# Designing a minibinder against bacterial chorismate mutase

Target, bacterial chorismate mutase: MPTRALRGAITCDADSKDEILSRTAQVLTELFARNHIGNDCITSIFFTATADLTAVAPAAGARAFGLTDVPLLCAQEMAVAGSLPRCIRVMLHFDCDLARSELNHVFLRDATALRPDLSEPGDEL

Starting minibinder: SYKEEVEKRIERIEELLESGKYEEARKEAFELLIFVFRNKKLSKKLYKIVLKLHLEVLDKIFKSQ

Predicted structure:
Amino acid sequence: MPTRALRGAITCDADSKDEILSRTAQVLTELFARNHIGNDCITSIFFTATADLTAVAPAAGARAFGLTDVPLLCAQEMAVAGSLPRCIRVMLHFDCDLARSELNHVFLRDATALRPDLSEPGDEL
Amino acid sequence: SYKEEVEKRIERIEELLESGKYEEARKEAFELLIFVFRNKKLSKKLYKIVLKLHLEVLDKIFKSQ
Repeated sequence: MPTRALRGAITCDADSKDEILSRTAQVLTELFARNHIGNDCITSIFFTATADLTAVAPAAGARAFGLTDVPLLCAQEMAVAGSLPRCIRVMLHFDCDLARSELNHVFLRDATALRPDLSEPGDEL
Repeated sequence: SYKEEVEKRIERIEELLESGKYEEARKEAFELLIFVFRNKKLSKKLYKIVLKLHLEVLDKIFKSQ
């Protein structure tokens, strides 16, 4: 069974613990639901946050999902001029038999701008 | 009906939350979320309701730590 990767991203309205945790939970929920991911198949989850998000690590938002034995890592996103602010990005690796073209990457709120070709109506809200 | 099934499962999840059975509530809410996603074309409203419920369950878990 091959390992596949999923990308997700979402923006926060503010640099606060509640906002970062809720937005992380939101994008992970959509990633899991849209790809039918069970906890048992997840290998790792990698998060980045832009430098303007400092209140809490996004990985703390993943622990409520019961992912106690899944490696989690957080890093600061590259500070590229003109890039999207207050953005949490996710890279998730998991085992599945799906082809890469069958995977549903999830970009929500202002992060739809990162991959408008992969966004669905209503994802920007 | 589809709506009646979803509403019954929402009631069960709410009962689990009231009983403090947060991990059971999370599992039930996630399974219901998969179900309503598969049927999103039947009702986007129910999908949004269950998504919100799942996020509320996660918030309860966060606050119980």

Every structure and outcome here is computed, and nothing has been measured experimentally.

## Step 1: R26M

The starting design is the current lead. Its R26, in helix 2, rests against target F65. What happens when methionine takes its place?

Prediction: The swap is predicted to destabilize the complex severely and is dropped. The variant has no reliable binding pose. Methionine is long and flexible like arginine, so the missing charged, hydrogen-bonding tip may be what matters.

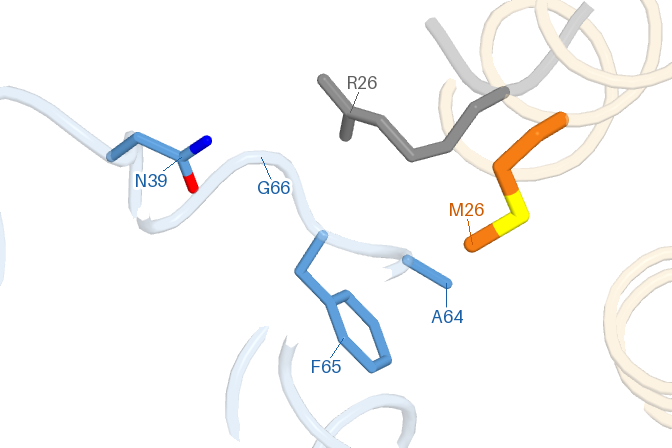
R26M near target N39, A64, F65 and G66, with the old side chain in gray, the new one in orange and target residues in blue. In every panel, a dashed line is a polar contact in that particular model; only those that persist from model to model count as bonds in the text.

## Step 2: L55A

Binder L55, in helix 3, lies against target A25 and Q26. How does alanine fare here?

Prediction: Binding is predicted to weaken sharply, so L55 stays. The variant cannot be placed on the target with confidence. Alanine suits a helix, but its methyl group is probably too short to cover the surface that leucine buries.

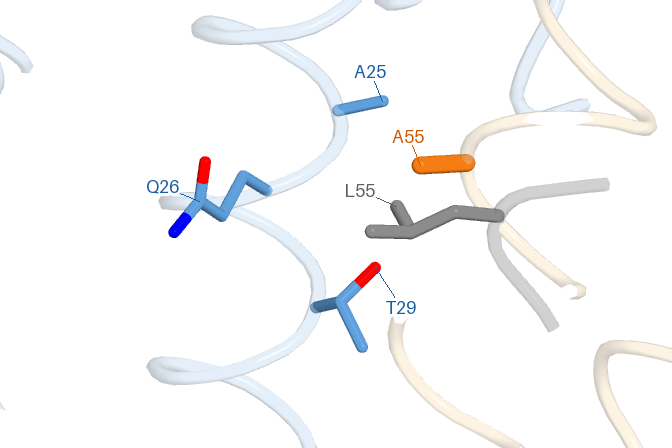
L55A with target A25, Q26 and T29.

## Step 3: L51H

Binder L51, also in helix 3, sits against target T29 and E30. What does histidine do in this spot?

Prediction: L51H is predicted to destabilize the complex greatly and is discarded. No dependable pose emerges. A flat, polar ring may fit this stretch of target helix less well than an aliphatic chain.

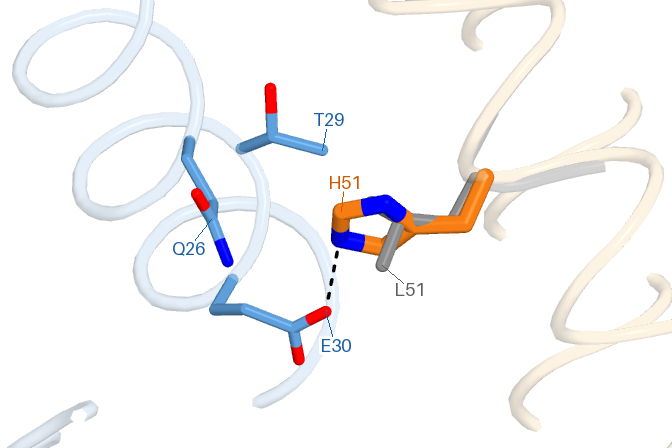
L51H beside target Q26, T29 and E30.

## Step 4: R26N + Y47E

Binder R26 contacts target F65, while binder Y47 hydrogen-bonds to target E30. What follows from asparagine and glutamate at these positions?

Prediction: The pair is predicted to weaken binding drastically, and neither swap is kept. The pose becomes uncertain. Asparagine lacks arginine's reach, and glutamate would bring a negative charge close to target E30, so either swap could be responsible.

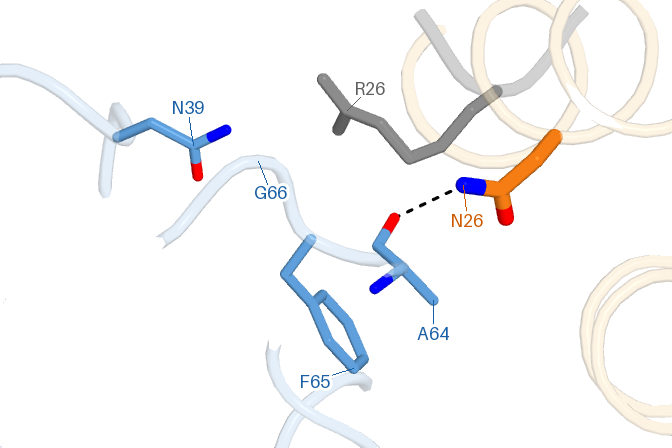
R26N with target N39, A64, F65 and G66.

## Step 5: R26T

Threonine is small, polar and branched. How does it compare with binder R26, which leans on target F65?

Prediction: This swap is predicted to weaken binding, and the current lead stands. Binder T26 only grazes target A64, apparently too short to reach F65. Binder F62 picks up contacts with target L21 and A25, which seem insufficient to compensate.

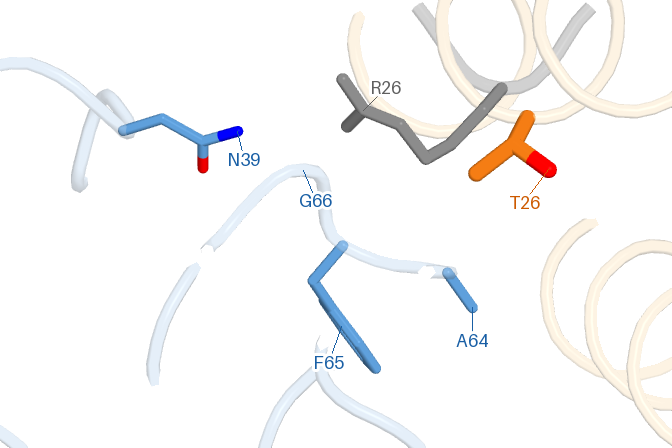
R26T near target N39, A64, F65 and G66.

## Step 6: L51S

What if serine replaces binder L51 against target T29 and E30?

Prediction: L51S is predicted to destabilize the complex and is set aside. Its position on the target is unresolved. Serine probably has too little hydrocarbon to cover T29 and the stem of E30.

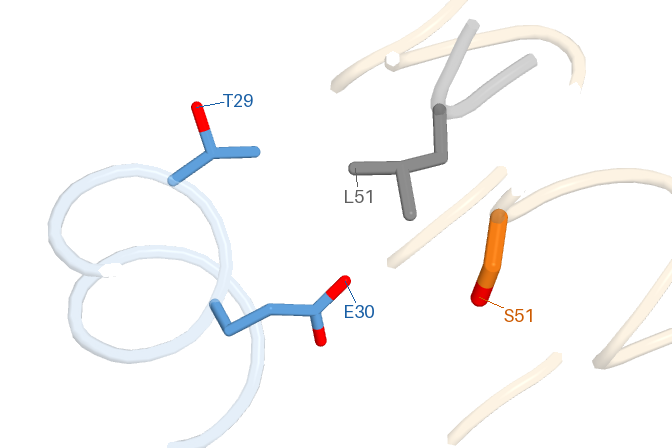
L51S with target T29 and E30.

## Step 7: L51K + F62I

Binder L51 touches target T29 and E30, and binder F62, near the end of helix 3, touches target G61 and A64. What is the effect of lysine and isoleucine together?

Prediction: Binding is predicted to stay about the same, so the current lead is retained. Binder K51 forms a salt bridge with target E30, and binder I62 meets target L21 and A64. Binder F37 gains contact with target A33 and H36. Binder L55 gains target T29 but loses A25, and binder Y47 loses its hydrogen bond to E30.

These gains and losses may cancel. Unlike histidine or serine, lysine offers a long aliphatic stem and a full positive charge, which could explain why it is tolerated in this pair.

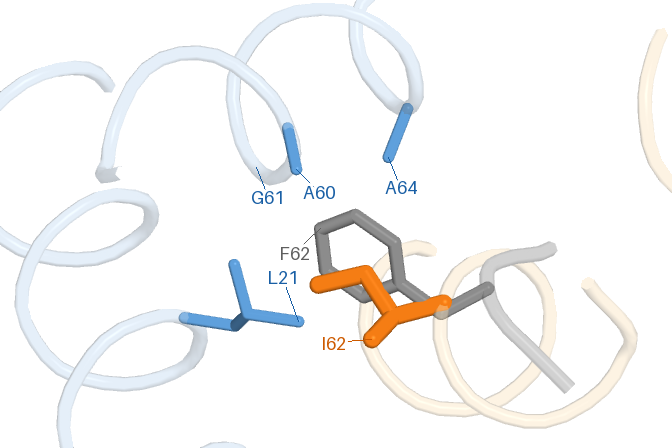
F62I with target L21, A60, G61 and A64.

## Step 8: F37Y + I49T

Binder F37, in helix 2, lies against target R34, whereas binder I49, in helix 3, has no lasting contact with the target. How does the design respond to tyrosine and threonine?

Prediction: Together they are predicted to stabilize the complex, and this variant becomes the current lead. Binder Y37 still rests on target R34, and now also touches and hydrogen-bonds to target E120. Binder T49 makes no persistent contact. The added hydroxyl at 37 plausibly suits its charged surroundings, though the two swaps are not tested separately.

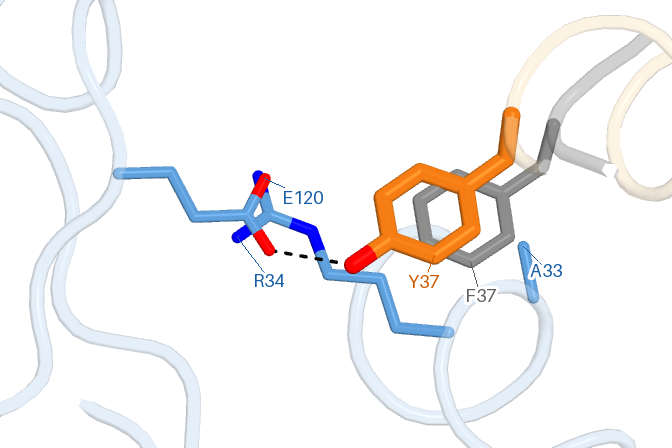
F37Y beside target A33, R34 and E120.

## Step 9: R38K + H54F

Binder R38 hydrogen-bonds to target H36. Binder H54 sits against target T29 and hydrogen-bonds to it. What comes of lysine at 38 and phenylalanine at 54?

Prediction: The pair is predicted to strengthen binding, and both swaps join the current lead. Binder K38 rests on target H36 without the hydrogen bond. Binder F54 also gives up its hydrogen bond, but spans target T29 and F65. Elsewhere, binder Y37 no longer packs against target E120, nor binder F62 against target R63.

Nonpolar contact with target F65 may outweigh these losses, but the gain cannot be assigned to either swap alone.

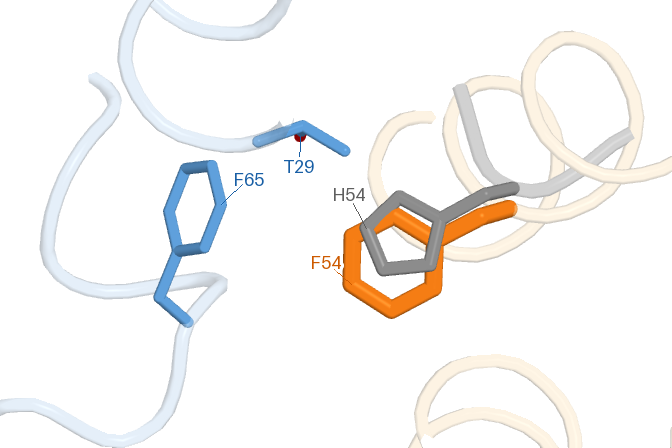
H54F with target T29 and F65.

## Step 10: F30L + K44V

Binder F30, in helix 2, covers target F32 and A33, while binder K44 only brushes target P121. What happens with leucine and valine in their places?

Prediction: A large loss of complex stability is predicted, and both swaps are dropped. Neither new residue keeps a consistent hold on the target. Leucine may be too small to replace the aromatic ring against target F32. Valine could also contribute, since it is less favorable than lysine in a helix.

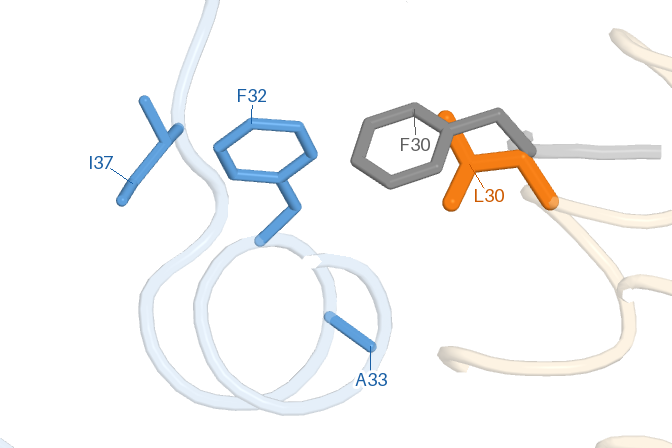
F30L near target F32, A33 and I37.

## Step 11: R26Q + F54Y

In the current lead, binder R26 rests on target F65 and hydrogen-bonds to its backbone. Binder F54 touches target T29 and F65. How do glutamine and tyrosine compare?

Prediction: These swaps are predicted to weaken binding and are not carried forward. Binder Q26 hydrogen-bonds to the backbone of target A64 instead, and binder Y54 touches only target T29. Both positions let go of target F65, a likely source of the loss, though their shares are unknown.

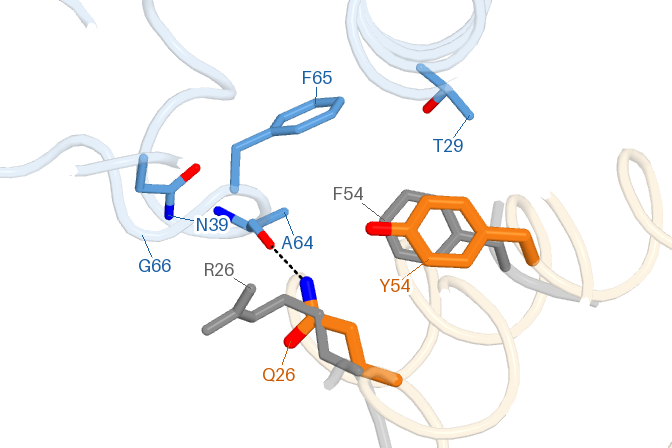
R26Q + F54Y with target T29, N39, A64, F65 and G66.

## Step 12: L33A + I34L

In helix 2, binder L33 contacts target A33 and binder I34 contacts target H36. What results from shortening the first and moving the branch point of the second?

Prediction: The complex is predicted to be strongly destabilized, so the current lead is unchanged. No trustworthy pose is found. Alanine facing alanine could leave a gap, and leucine may fit target H36 differently from isoleucine. The two effects cannot be separated here.

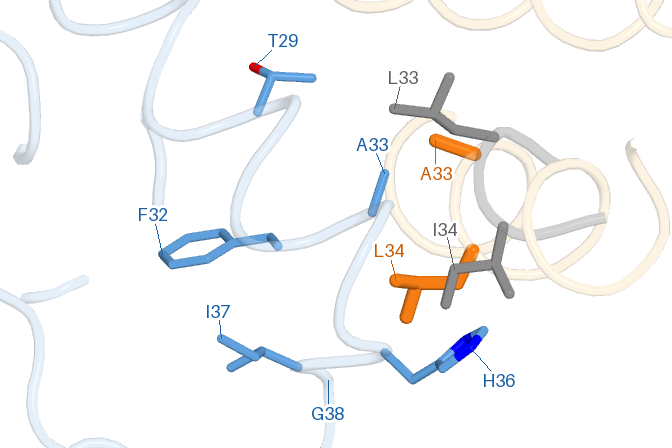
L33A + I34L with target T29, F32, A33, H36, I37 and G38.

## Step 13: R26F + Y37G

Binder R26 engages the side chain and backbone of target F65. Binder Y37 lies on target R34 and hydrogen-bonds to target E120. What do phenylalanine and glycine bring?

Prediction: This combination is predicted to weaken binding severely and is discarded. The variant finds no convincing placement. Phenylalanine cannot supply arginine's hydrogen bond, while glycine removes the side chain at 37 and may loosen helix 2. Either could account for the result.

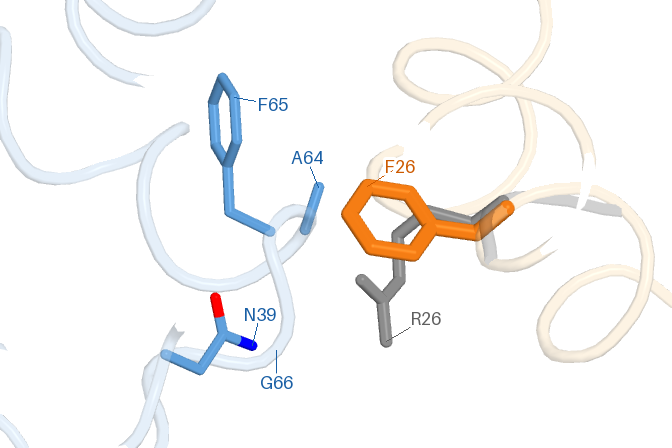
R26F, with the variant overlaid on the earlier design's pose, near target N39, A64, F65 and G66.

## Step 14: Y37E

Binder Y37 contacts target R34 and donates a hydrogen bond to target E120. What happens when glutamate replaces it?

Prediction: Y37E is predicted to stabilize the complex greatly, making this the current lead. Binder E37 lies against target A33 and R34 and hydrogen-bonds to target H36. Binder I34 gains contact with target A33, and binder F62 with target A64. Packing is lost between binder F30 and target A33, binder Y47 and target E30, and binder F62 and target L21.

As a lone swap, this one earns the credit. The new hydrogen bond probably helps, and a negative charge may suit the neighborhood of target R34, although no salt bridge is seen between them.

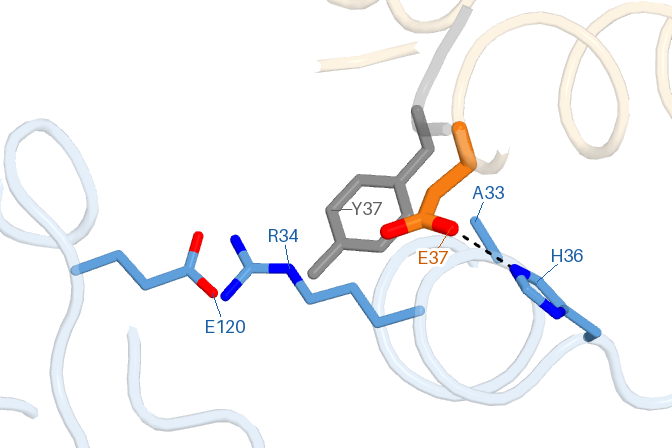
Y37E with target A33, R34, H36 and E120.

## Step 15: E37K + I61V

Binder E37 touches target A33 and R34 and hydrogen-bonds to target H36. Binder I61, in helix 3, touches target A64. What is the result of lysine at 37 and valine at 61?

Prediction: Much weaker binding is predicted, and neither swap is kept. The pose is no longer well defined. Lysine may be repelled by target R34, and the shorter valine may reach target A64 less well. Neither explanation is tested alone.

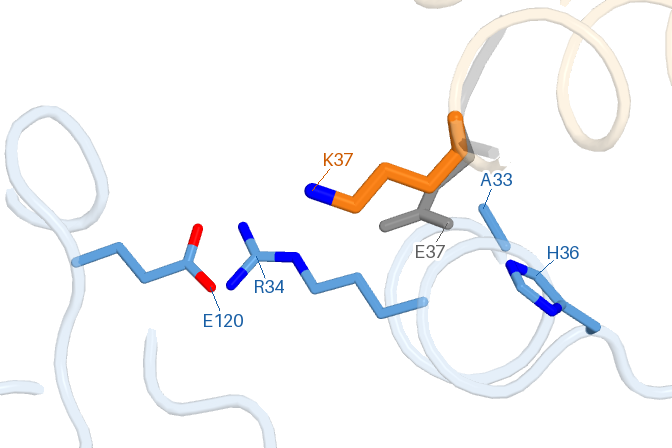
E37K, with the variant overlaid on the earlier design's pose, near target A33, R34, H36 and E120.

## Step 16: F62I

Binder F62 sits against target G61 and A64. How does isoleucine fare there as the only swap?

Prediction: The stability of the complex is predicted to be essentially unchanged, and F62 stays. Binder I62 keeps contact with target A64 but not G61. This suggests that the position accepts a bulky nonpolar side chain with or without a ring.

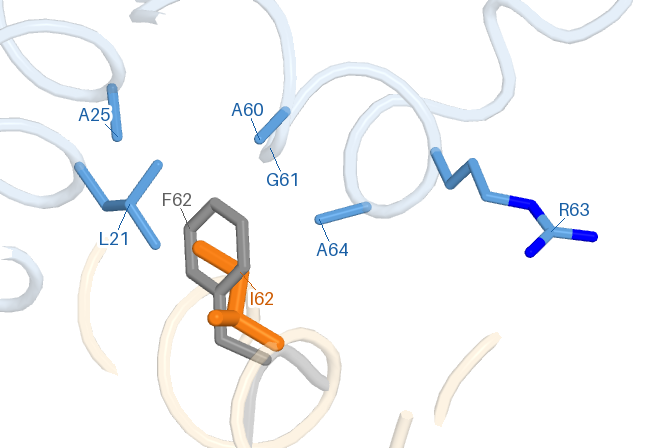
F62I with target L21, A25, A60, G61, R63 and A64.

## What the predictions favor against this target

The best design overall comes from step 14. It differs from the start by F37E + R38K + I49T + H54F and is predicted to bind far more strongly, with a confidently modelled interface.

Final minibinder: SYKEEVEKRIERIEELLESGKYEEARKEAFELLIFVEKNKKLSKKLYKTVLKLFLEVLDKIFKSQ

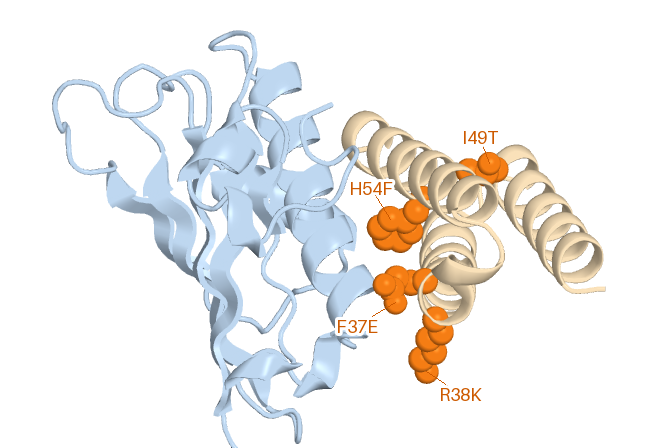
The whole final complex, with the target in pale blue, the binder in pale orange and side chains that differ from the start as orange spheres.

On binder helix 2, the predictions favor arginine at 26, which lies against target F65 and hydrogen-bonds to the backbone of A64 and F65. They also favor glutamate at 37, beside target A33, R34 and H36. Between these, large nonpolar side chains carry the interface: binder F30 on target F32 and I37, binder L33 on target A33, and binder I34 on target A33 and H36. Evidence for these nonpolar residues comes only from paired swaps. Binder K38 also rests on target H36, and binder K40 forms a salt bridge with target E120 despite lying near the like-charged R34.

On helix 3, the predictions favor mostly nonpolar bulk. Binder L51 covers target T29 and E30, binder L55 covers target A25 and Q26, and binder F54, adopted alongside K38, spans target T29 and F65. Binder L58, I61 and F62 gather around target A64, and binder Y47 hydrogen-bonds to target E30. Position 62 accepts isoleucine, and position 51 tolerates lysine in combination with it.

The predictions argue against replacing binder R26, shrinking binder L55, or putting histidine or serine at 51. Less certainly, because the swaps came in pairs, they also disfavor smaller side chains at binder positions 30, 33 and 61, glutamate at 47, tyrosine at 54, and glycine or lysine at 37.